# Mutating a minibinder against Veillonella TonB

The target is the energy transducer TonB from Veillonella, possibly a single domain of it. Its binding site combines an aspartate-rich strand and loop, a helix, and a tyrosine on another strand.

Target sequence: MMKKTILACITAFIIGIGTSHAAYEPPVAVYTPDIDYDVVEYYEGNVSGINVRFDIDEDGDVDNVEPLGSTGDGAVDAQIVDTVSTWQYEPARDSYGNPVETSKTVYIDLGT

Starting binder, 84 residues: SEVEEVIREIRKVARRLRRRLRGRPEDVAYMRYLVDKITEDLREGKGDDKTYRYIKKFRILARRFGVDDDELFRRLQRLLREFQ

Predicted complex (target, then binder):
Amino acid sequence: MMKKTILACITAFIIGIGTSHAAYEPPVAVYTPDIDYDVVEYYEGNVSGINVRFDIDEDGDVDNVEPLGSTGDGAVDAQIVDTVSTWQYEPARDSYGNPVETSKTVYIDLGT
Amino acid sequence: SEVEEVIREIRKVARRLRRRLRGRPEDVAYMRYLVDKITEDLREGKGDDKTYRYIKKFRILARRFGVDDDELFRRLQRLLREFQ
């Protein structure tokens, strides 16, 4: 009777146990002031709001703020960009807990 | 040194801004974060894109509360160019 039993399962088992299982963690808002109330109050256009896309870097700092539309008022558009540019997040983290850059889009409501 | 003189001027603006931020603890914390980052970079002789962005953000906050200092920010830009 010639039977060779080869046990090769141990390596795959160890690899699965040794892997970090921390899920991707999305960025968390820490400091996200609203647009100045006076800007909203004196806005005379009819646009209800615009989406704004931005990057959140590995330190949680906001950069590359890009409005995805216009309010029809360049001064209001600039104020929206300036406001979002002051935002701060806890950065996103990969499955190993390392901070990583990500992008986010937020709707800025003008209350029209 | 010129770096320490500029840091002193930044702190003057920050004190004025802090008075305007009474009752706004989150804004104060953010201002302190920016000032600390700018100060650290200046003392290291660091003037990269992120340094310029911290200065821009600090100026945005200062303008929002009526505490802009055009002379300081021109001096900062000039100093950062010398780091390059």

Binder helix 2 meets target Tyr31, Thr86 and Gln88, while helix 3 runs from target Asp57, Asp59, Asp61 and Asp63 to the helix bearing Thr86. All structures and binding effects here are computed, not measured. Each candidate is made from the parent, meaning the best design so far, and mutations always refer to the binder.

## p.Glu26Arg/p.Tyr30Phe/p.Ile60Lys

Binder Glu26 and Tyr30 rest against target Tyr31, and Tyr30 hydrogen-bonds to the target's Thr86 backbone. Ile60 covers target Asp82 and Thr86. Together, the mutations weaken predicted affinity. No reliable pose emerges; losing the tyrosine hydroxyl is one possible cause.

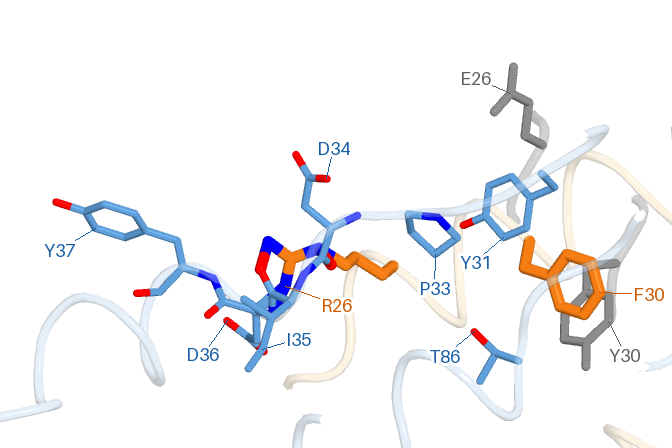
Binder p.Tyr30Phe and p.Glu26Arg near target Tyr31 and Thr86, with old side chains gray, new ones orange and target residues blue. The close-ups each come from a single predicted structure, whose polar contacts are dashed; some don't hold up in repeat predictions, and the text doesn't count them.

## p.Tyr30Thr/p.Arg53Thr/p.Ile60Trp

Tyr30 and Ile60 change again, now with Arg53, which forms a salt bridge to target Asp63. By the model's reckoning, this variant binds more weakly than the parent. Its placement is uncertain, and the loss cannot be assigned to one mutation.

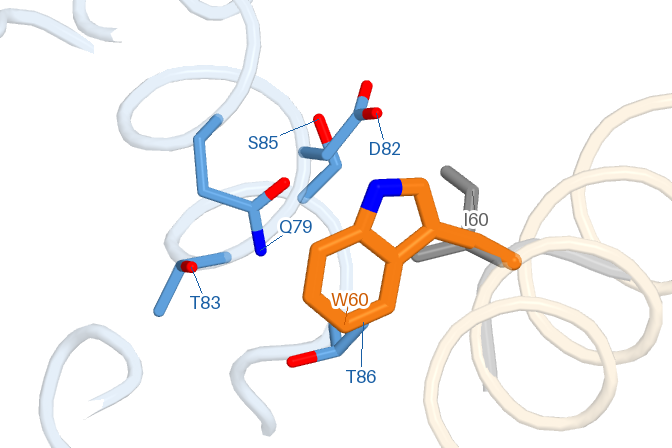
Binder p.Ile60Trp, overlaid on the parent's pose, near target Asp82 and Thr86.

## p.Glu5Arg/p.Lys12Arg/p.Asp36Ala

Glu5 and Lys12 in helix 1 and Asp36 in helix 2 make no lasting target contact. After these mutations, the binder is expected to gain affinity, and it becomes the parent. The replacements also stay off the target. Removing negative charge may suit the acidic site, or alanine may steady the helix.

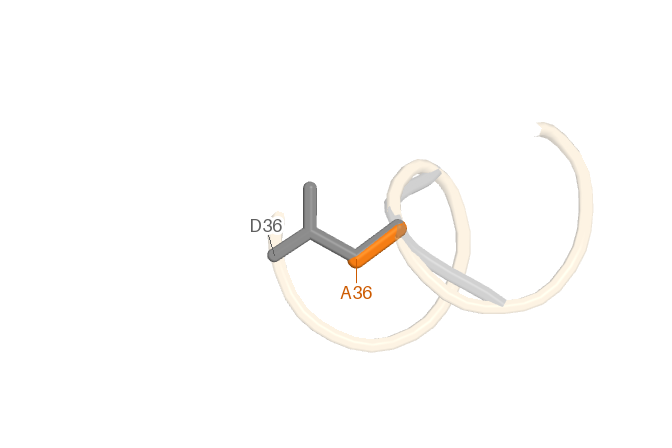
Binder p.Asp36Ala, with the old binder overlaid on the new pose and no target residue nearby.

## p.Glu26Gly

Glu26, in helix 2, leans on target Tyr31. Compared with the parent, the glycine variant shows a predicted loss of affinity. No dependable pose is found. Glycine offers the ring no side chain and may loosen the helix.

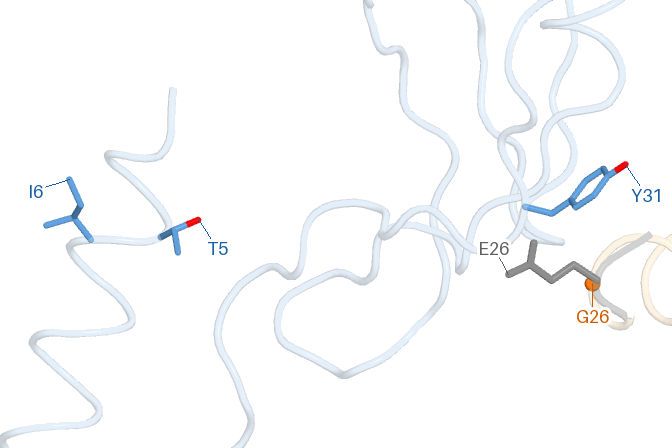
Binder p.Glu26Gly with target Thr5, Ile6 and Tyr31.

## p.Phe73Ile

Phe73 sits in helix 4, off the interface. This mutation improves predicted affinity and is carried forward. Isoleucine makes no steady target contact either, so contacts do not explain the gain.

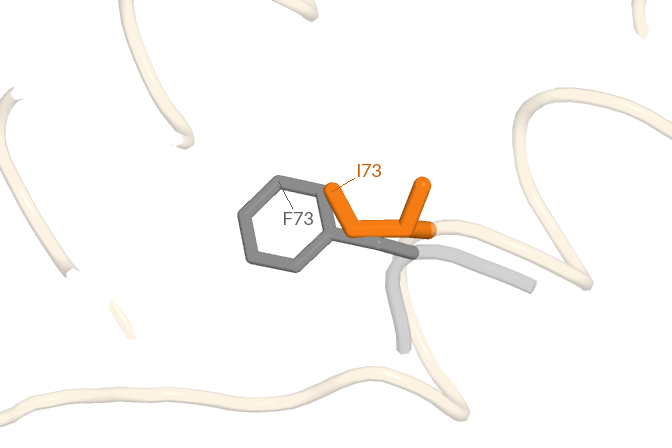
Binder p.Phe73Ile, with no target residue close enough to draw.

## p.Tyr30Val/p.Leu61Tyr

Tyr30 now lies against target Tyr31, Thr86 and Gln88, while Leu61 in helix 3 grazes target Tyr31. The model rates this variant a far weaker binder than the parent and cannot place it with confidence. Valine may be too short at position 30, though crowding at 61 could contribute.

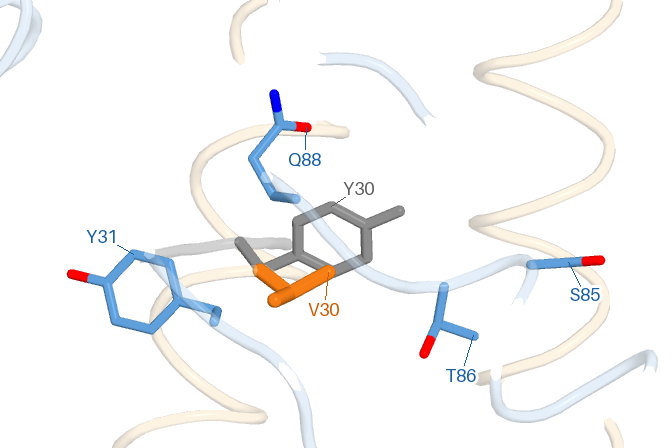
Binder p.Tyr30Val among target Tyr31, Thr86 and Gln88.

## p.Tyr54Asn/p.Ile60Lys

In helix 3, Tyr54 hydrogen-bonds to target Asp61 and Ile60 rests on the target helix. After both change, a large loss of affinity is expected. The binding mode is unresolved. Asparagine may fall short of Asp61, and lysine may pack less snugly than isoleucine.

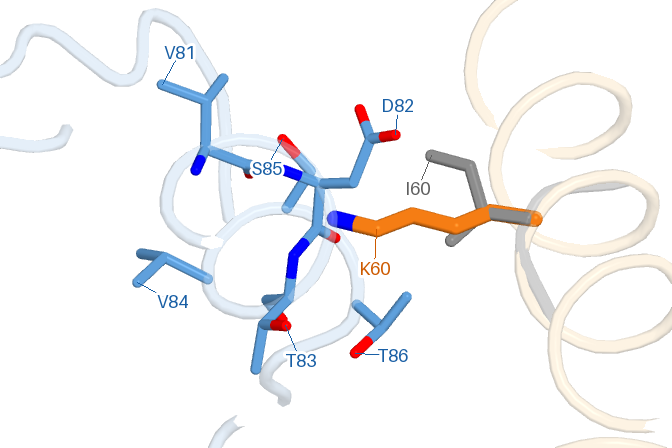
Binder p.Ile60Lys, overlaid on the parent's pose, beside target Asp82 and Thr86.

## p.Tyr30Ile

Here Tyr30, which bonds to the backbone of target Thr86, changes alone. Relative to the parent, modelled affinity falls sharply. No convincing pose remains. Isoleucine is short, branched and nonpolar, suggesting that this position needs reach or a hydrogen-bond donor.

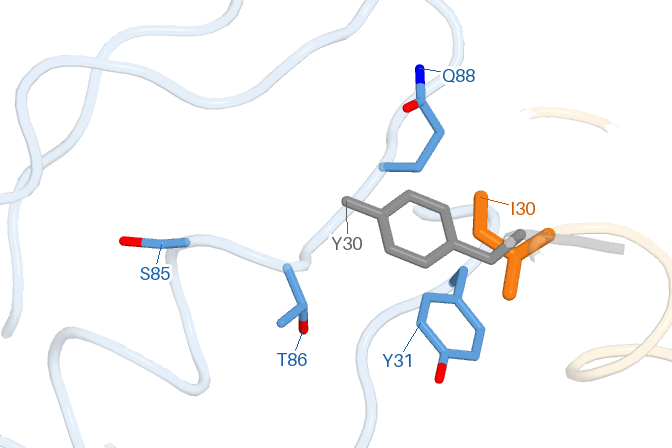
Binder p.Tyr30Ile facing target Tyr31, Thr86 and Gln88.

## p.Ile7Val/p.Arg32Glu

Ile7 in helix 1 and Arg32 in helix 2 have no steady target partner. The pair of mutations improves predicted affinity and is kept. Neither new residue gains a contact to explain this. The binder becomes more negative, so net charge alone seems a poor guide.

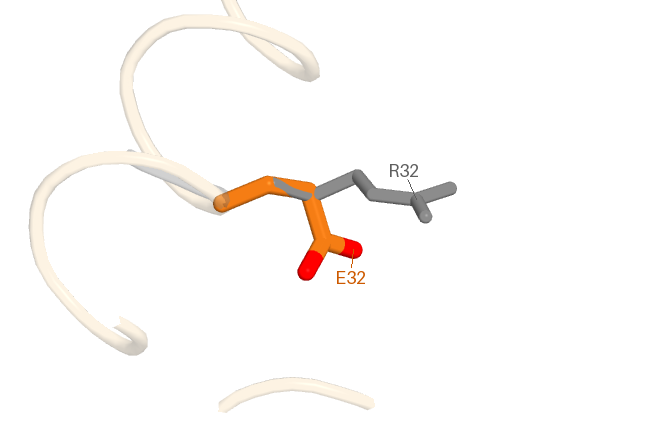
Binder p.Arg32Glu, with no target residue in range.

## p.Lys57Gln

Lys57, in helix 3, hydrogen-bonds to the backbone of target Val62 and Ser85. By the model's reckoning, the glutamine variant binds far more weakly than the parent. Its pose is uncertain. A shorter, neutral side chain probably cannot bridge those backbone carbonyls as lysine's ammonium group does.

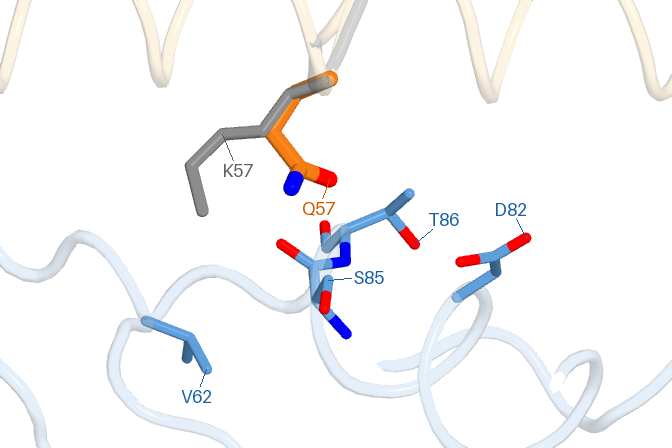
Binder p.Lys57Gln, overlaid on the parent's pose, near target Val62 and Ser85.

## p.Tyr54Ile/p.Leu61Val/p.Arg64Tyr

Tyr54 bonds to target Asp61, Leu61 brushes target Tyr31, and Arg64 skims target Pro33, Asp34, Asp36 and Thr83. After these helix 3 mutations, affinity is expected to drop steeply. The complex cannot be modelled reliably. Isoleucine's inability to bond to Asp61 is a plausible cause, not tested alone.

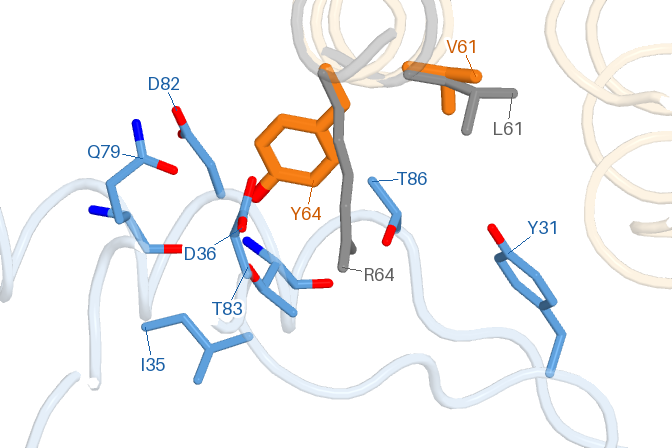
Binder p.Arg64Tyr and p.Leu61Val, overlaid on the parent's pose, near target Tyr31, Thr83 and Thr86.

## p.Thr51Ala/p.Leu61Val

Thr51 in helix 3 has no regular target contact, and Leu61 only grazes target Tyr31. Compared with the parent, this candidate shows a large predicted gain in affinity and replaces it. Ala51 stays off the target, while Val61 lightly touches target Thr86. That hardly explains the gain; the pair may seat helix 3 better.

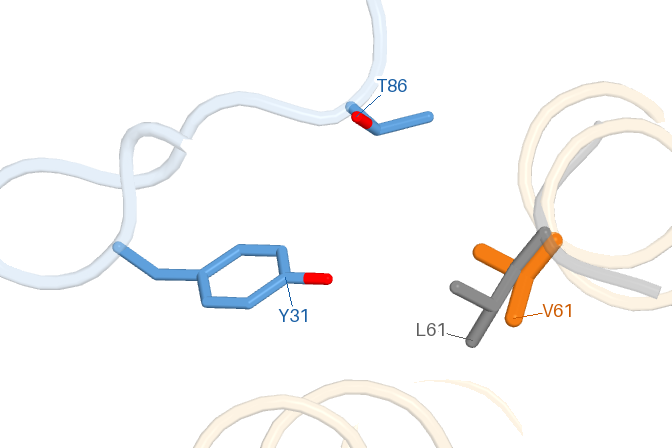
Binder p.Leu61Val near target Tyr31 and Thr86.

## p.Leu21Met/p.Met31Leu/p.Lys56Arg

These residues, in helices 1, 2 and 3 respectively, lack steady target contacts. The mutations improve computed affinity and are carried forward. The replacements make none either, but binder Arg64 gains a hydrogen bond to target Tyr31 and settles against Thr86, suggesting an indirect effect.

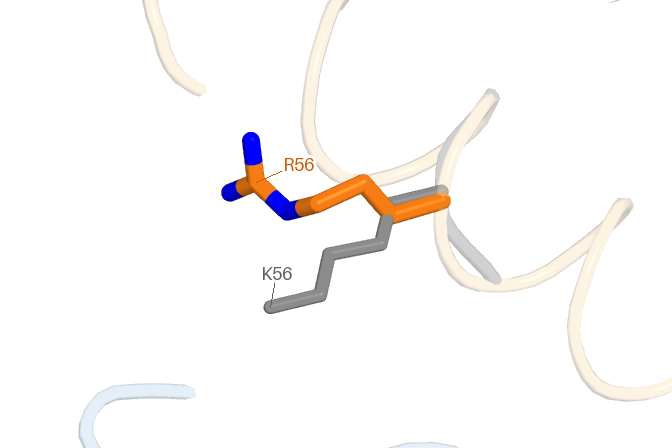
Binder p.Lys56Arg, with no target residue nearby.

## p.Tyr30Ile/p.Arg78Glu/p.Glu82Gly

Tyr30 engages target Tyr31, Thr86 and Gln88; Arg78 and Glu82 lie off the interface in helix 4. The model judges this variant a far weaker binder than the parent. Ile30 still meets Tyr31 and Gln88, but loses Thr86, against which binder Arg64 also stops packing. Given its effect alone, p.Tyr30Ile is the likely main cause.

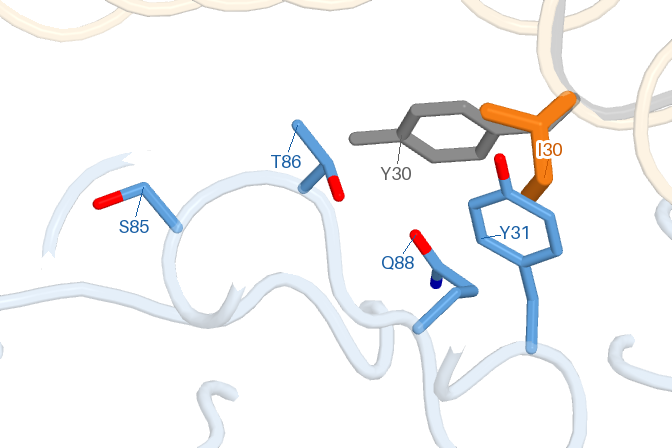
Binder p.Tyr30Ile with target Tyr31, Thr86 and Gln88.

## p.Tyr30Trp/p.Tyr54His/p.Arg64Tyr

Each original residue hydrogen-bonds to the target: Tyr30 to Thr86, Tyr54 to Asp61, and Arg64 to Tyr31 and Thr86. After these mutations, a large affinity loss is predicted. No trustworthy pose results. The new rings may put their donors in unsuitable places.

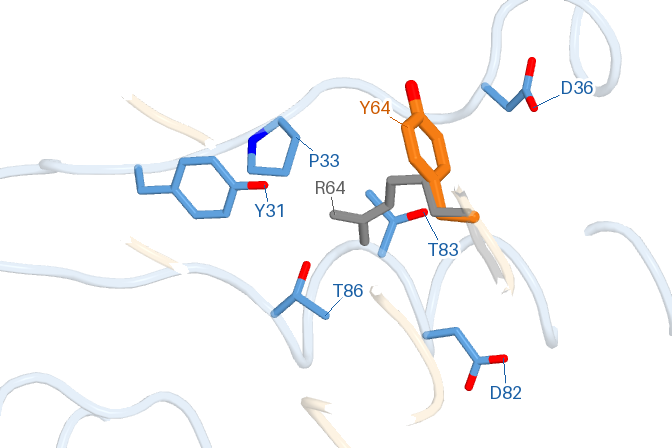
Binder p.Arg64Tyr, overlaid on the parent's pose, near target Tyr31 and Thr86.

## p.Lys50Glu/p.Arg53Val

In helix 3, Lys50 forms salt bridges with target Asp57, Asp59 and Asp61, and Arg53 with target Asp63. Against the parent, this candidate shows a large loss of modelled affinity. The binder adopts a different pose, with Glu50 pairing with target Arg93 and touching Pro99, and Val53 against target Asp59. The acidic patch probably repels glutamate, and valine cannot replace a salt bridge.

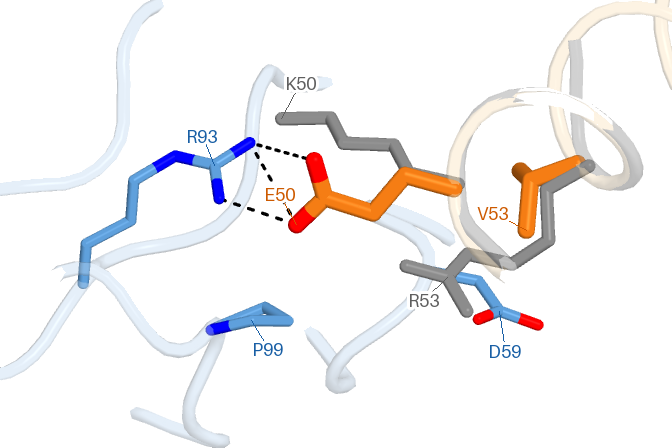
Binder p.Lys50Glu/p.Arg53Val near target Asp59, Arg93 and Pro99, with the old binder overlaid on the new pose.

## p.Ile10Arg/p.Tyr30Arg

Ile10 in helix 1 is off the interface, whereas Tyr30 sits among target Tyr31, Thr86 and Gln88. These mutations greatly weaken predicted affinity. Arg30 keeps the Thr86 backbone bond, hydrogen-bonds to Gln88 and pairs with target Asp61, while binder Lys37 pairs with target Asp59. However, Asp61 loses its salt bridge to binder Lys50 and its packing with Tyr54, and binder Arg64 loses its bond to target Tyr31. Arg30 may compete for Asp61, or Arg10 may disturb the fold.

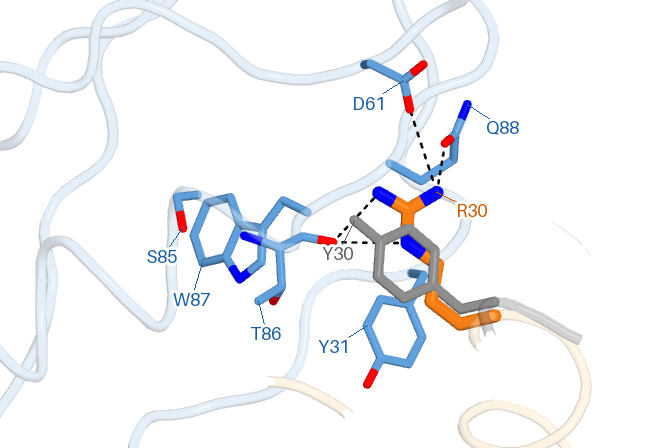
Binder p.Tyr30Arg among target Tyr31, Asp61, Thr86 and Gln88.

## p.Glu26Ala/p.Tyr30Lys/p.Val67Ile

Glu26 and Tyr30 both touch target Tyr31; Val67, in a loop, has no steady partner. By the model's reckoning, this variant binds about as well as the parent, which is retained. Ala26 and Lys30 still meet Tyr31, and Lys30 bonds to target Gln88 and the Thr86 backbone. Binder Lys57 gains a salt bridge to target Asp63, while Arg64 loses its packing on Thr86. Lysine apparently supplies tyrosine's reach and donor.

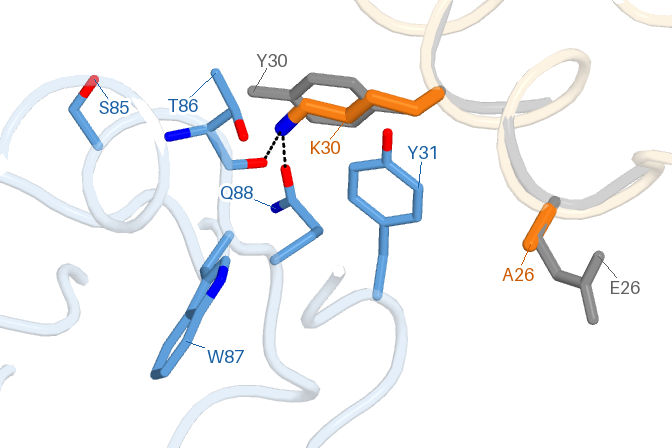
Binder p.Tyr30Lys and p.Glu26Ala near target Tyr31, Thr86 and Gln88.

## p.Glu26Ala/p.Val28Leu/p.Tyr30Lys

The same neighbours of target Tyr31 change, now with Val28, a helix 2 residue outside the interface. After these mutations, affinity is expected to roughly match the parent's, and the parent stays. Ala26 and Lys30 repeat their contacts, and binder Arg64 again loses its packing on target Thr86. This supports the inference that the pair is tolerated.

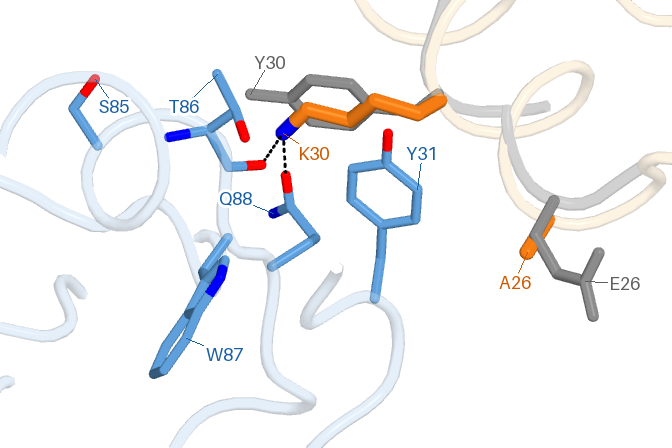
Binder p.Tyr30Lys and p.Glu26Ala beside target Tyr31, Thr86 and Gln88.

## The resulting design

The best design carries p.Glu5Arg/p.Ile7Val/p.Lys12Arg/p.Leu21Met/p.Met31Leu/p.Arg32Glu/p.Asp36Ala/p.Thr51Ala/p.Lys56Arg/p.Leu61Val/p.Phe73Ile. It is predicted to bind far better than the start, with a confidently modelled interface.

Final sequence: SEVERVVREIRRVARRLRRRMRGRPEDVAYLEYLVAKITEDLREGKGDDKAYRYIRKFRIVARRFGVDDDELIRRLQRLLREFQ

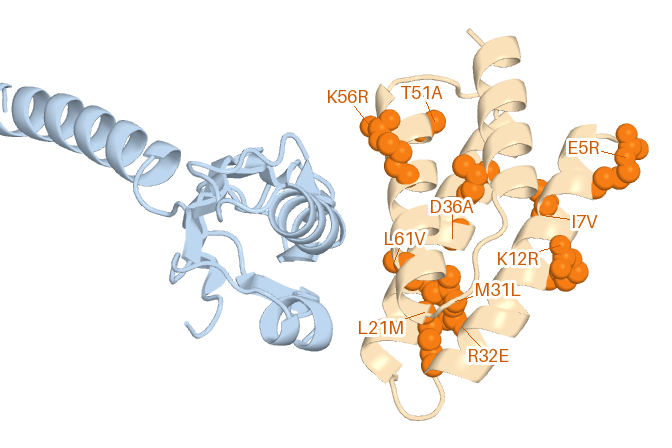
The whole final complex, with the target pale blue, the binder pale orange and side chains that differ from the start as orange spheres.

## What this target wants from a binder

On helix 3, the predictions favor positive side chains at 50 and 53 facing the target's aspartates, and lysine at 57 to bridge the backbone of target Val62 and Ser85. The favored interface also keeps binder Tyr33 and Tyr54 as donors to target Asp61, nonpolar Ile60 against the target helix, and Arg64 bonded to target Tyr31 and Thr86. Of these positions, only 57 is tested alone.

On helix 2, Glu26 and Asp27 meet target Tyr31, and position 30 favors a long side chain that donates a hydrogen bond to the target's Thr86 backbone. Tyrosine serves, as does lysine alongside Ala26.

The predictions disfavor glycine at 26, short branched residues at 30, glutamine at 57, and removing the positive charges at 50 and 53 together. Every predicted gain comes from positions with little or no target contact, which favors preserving the interface side chains and refining the helices behind them.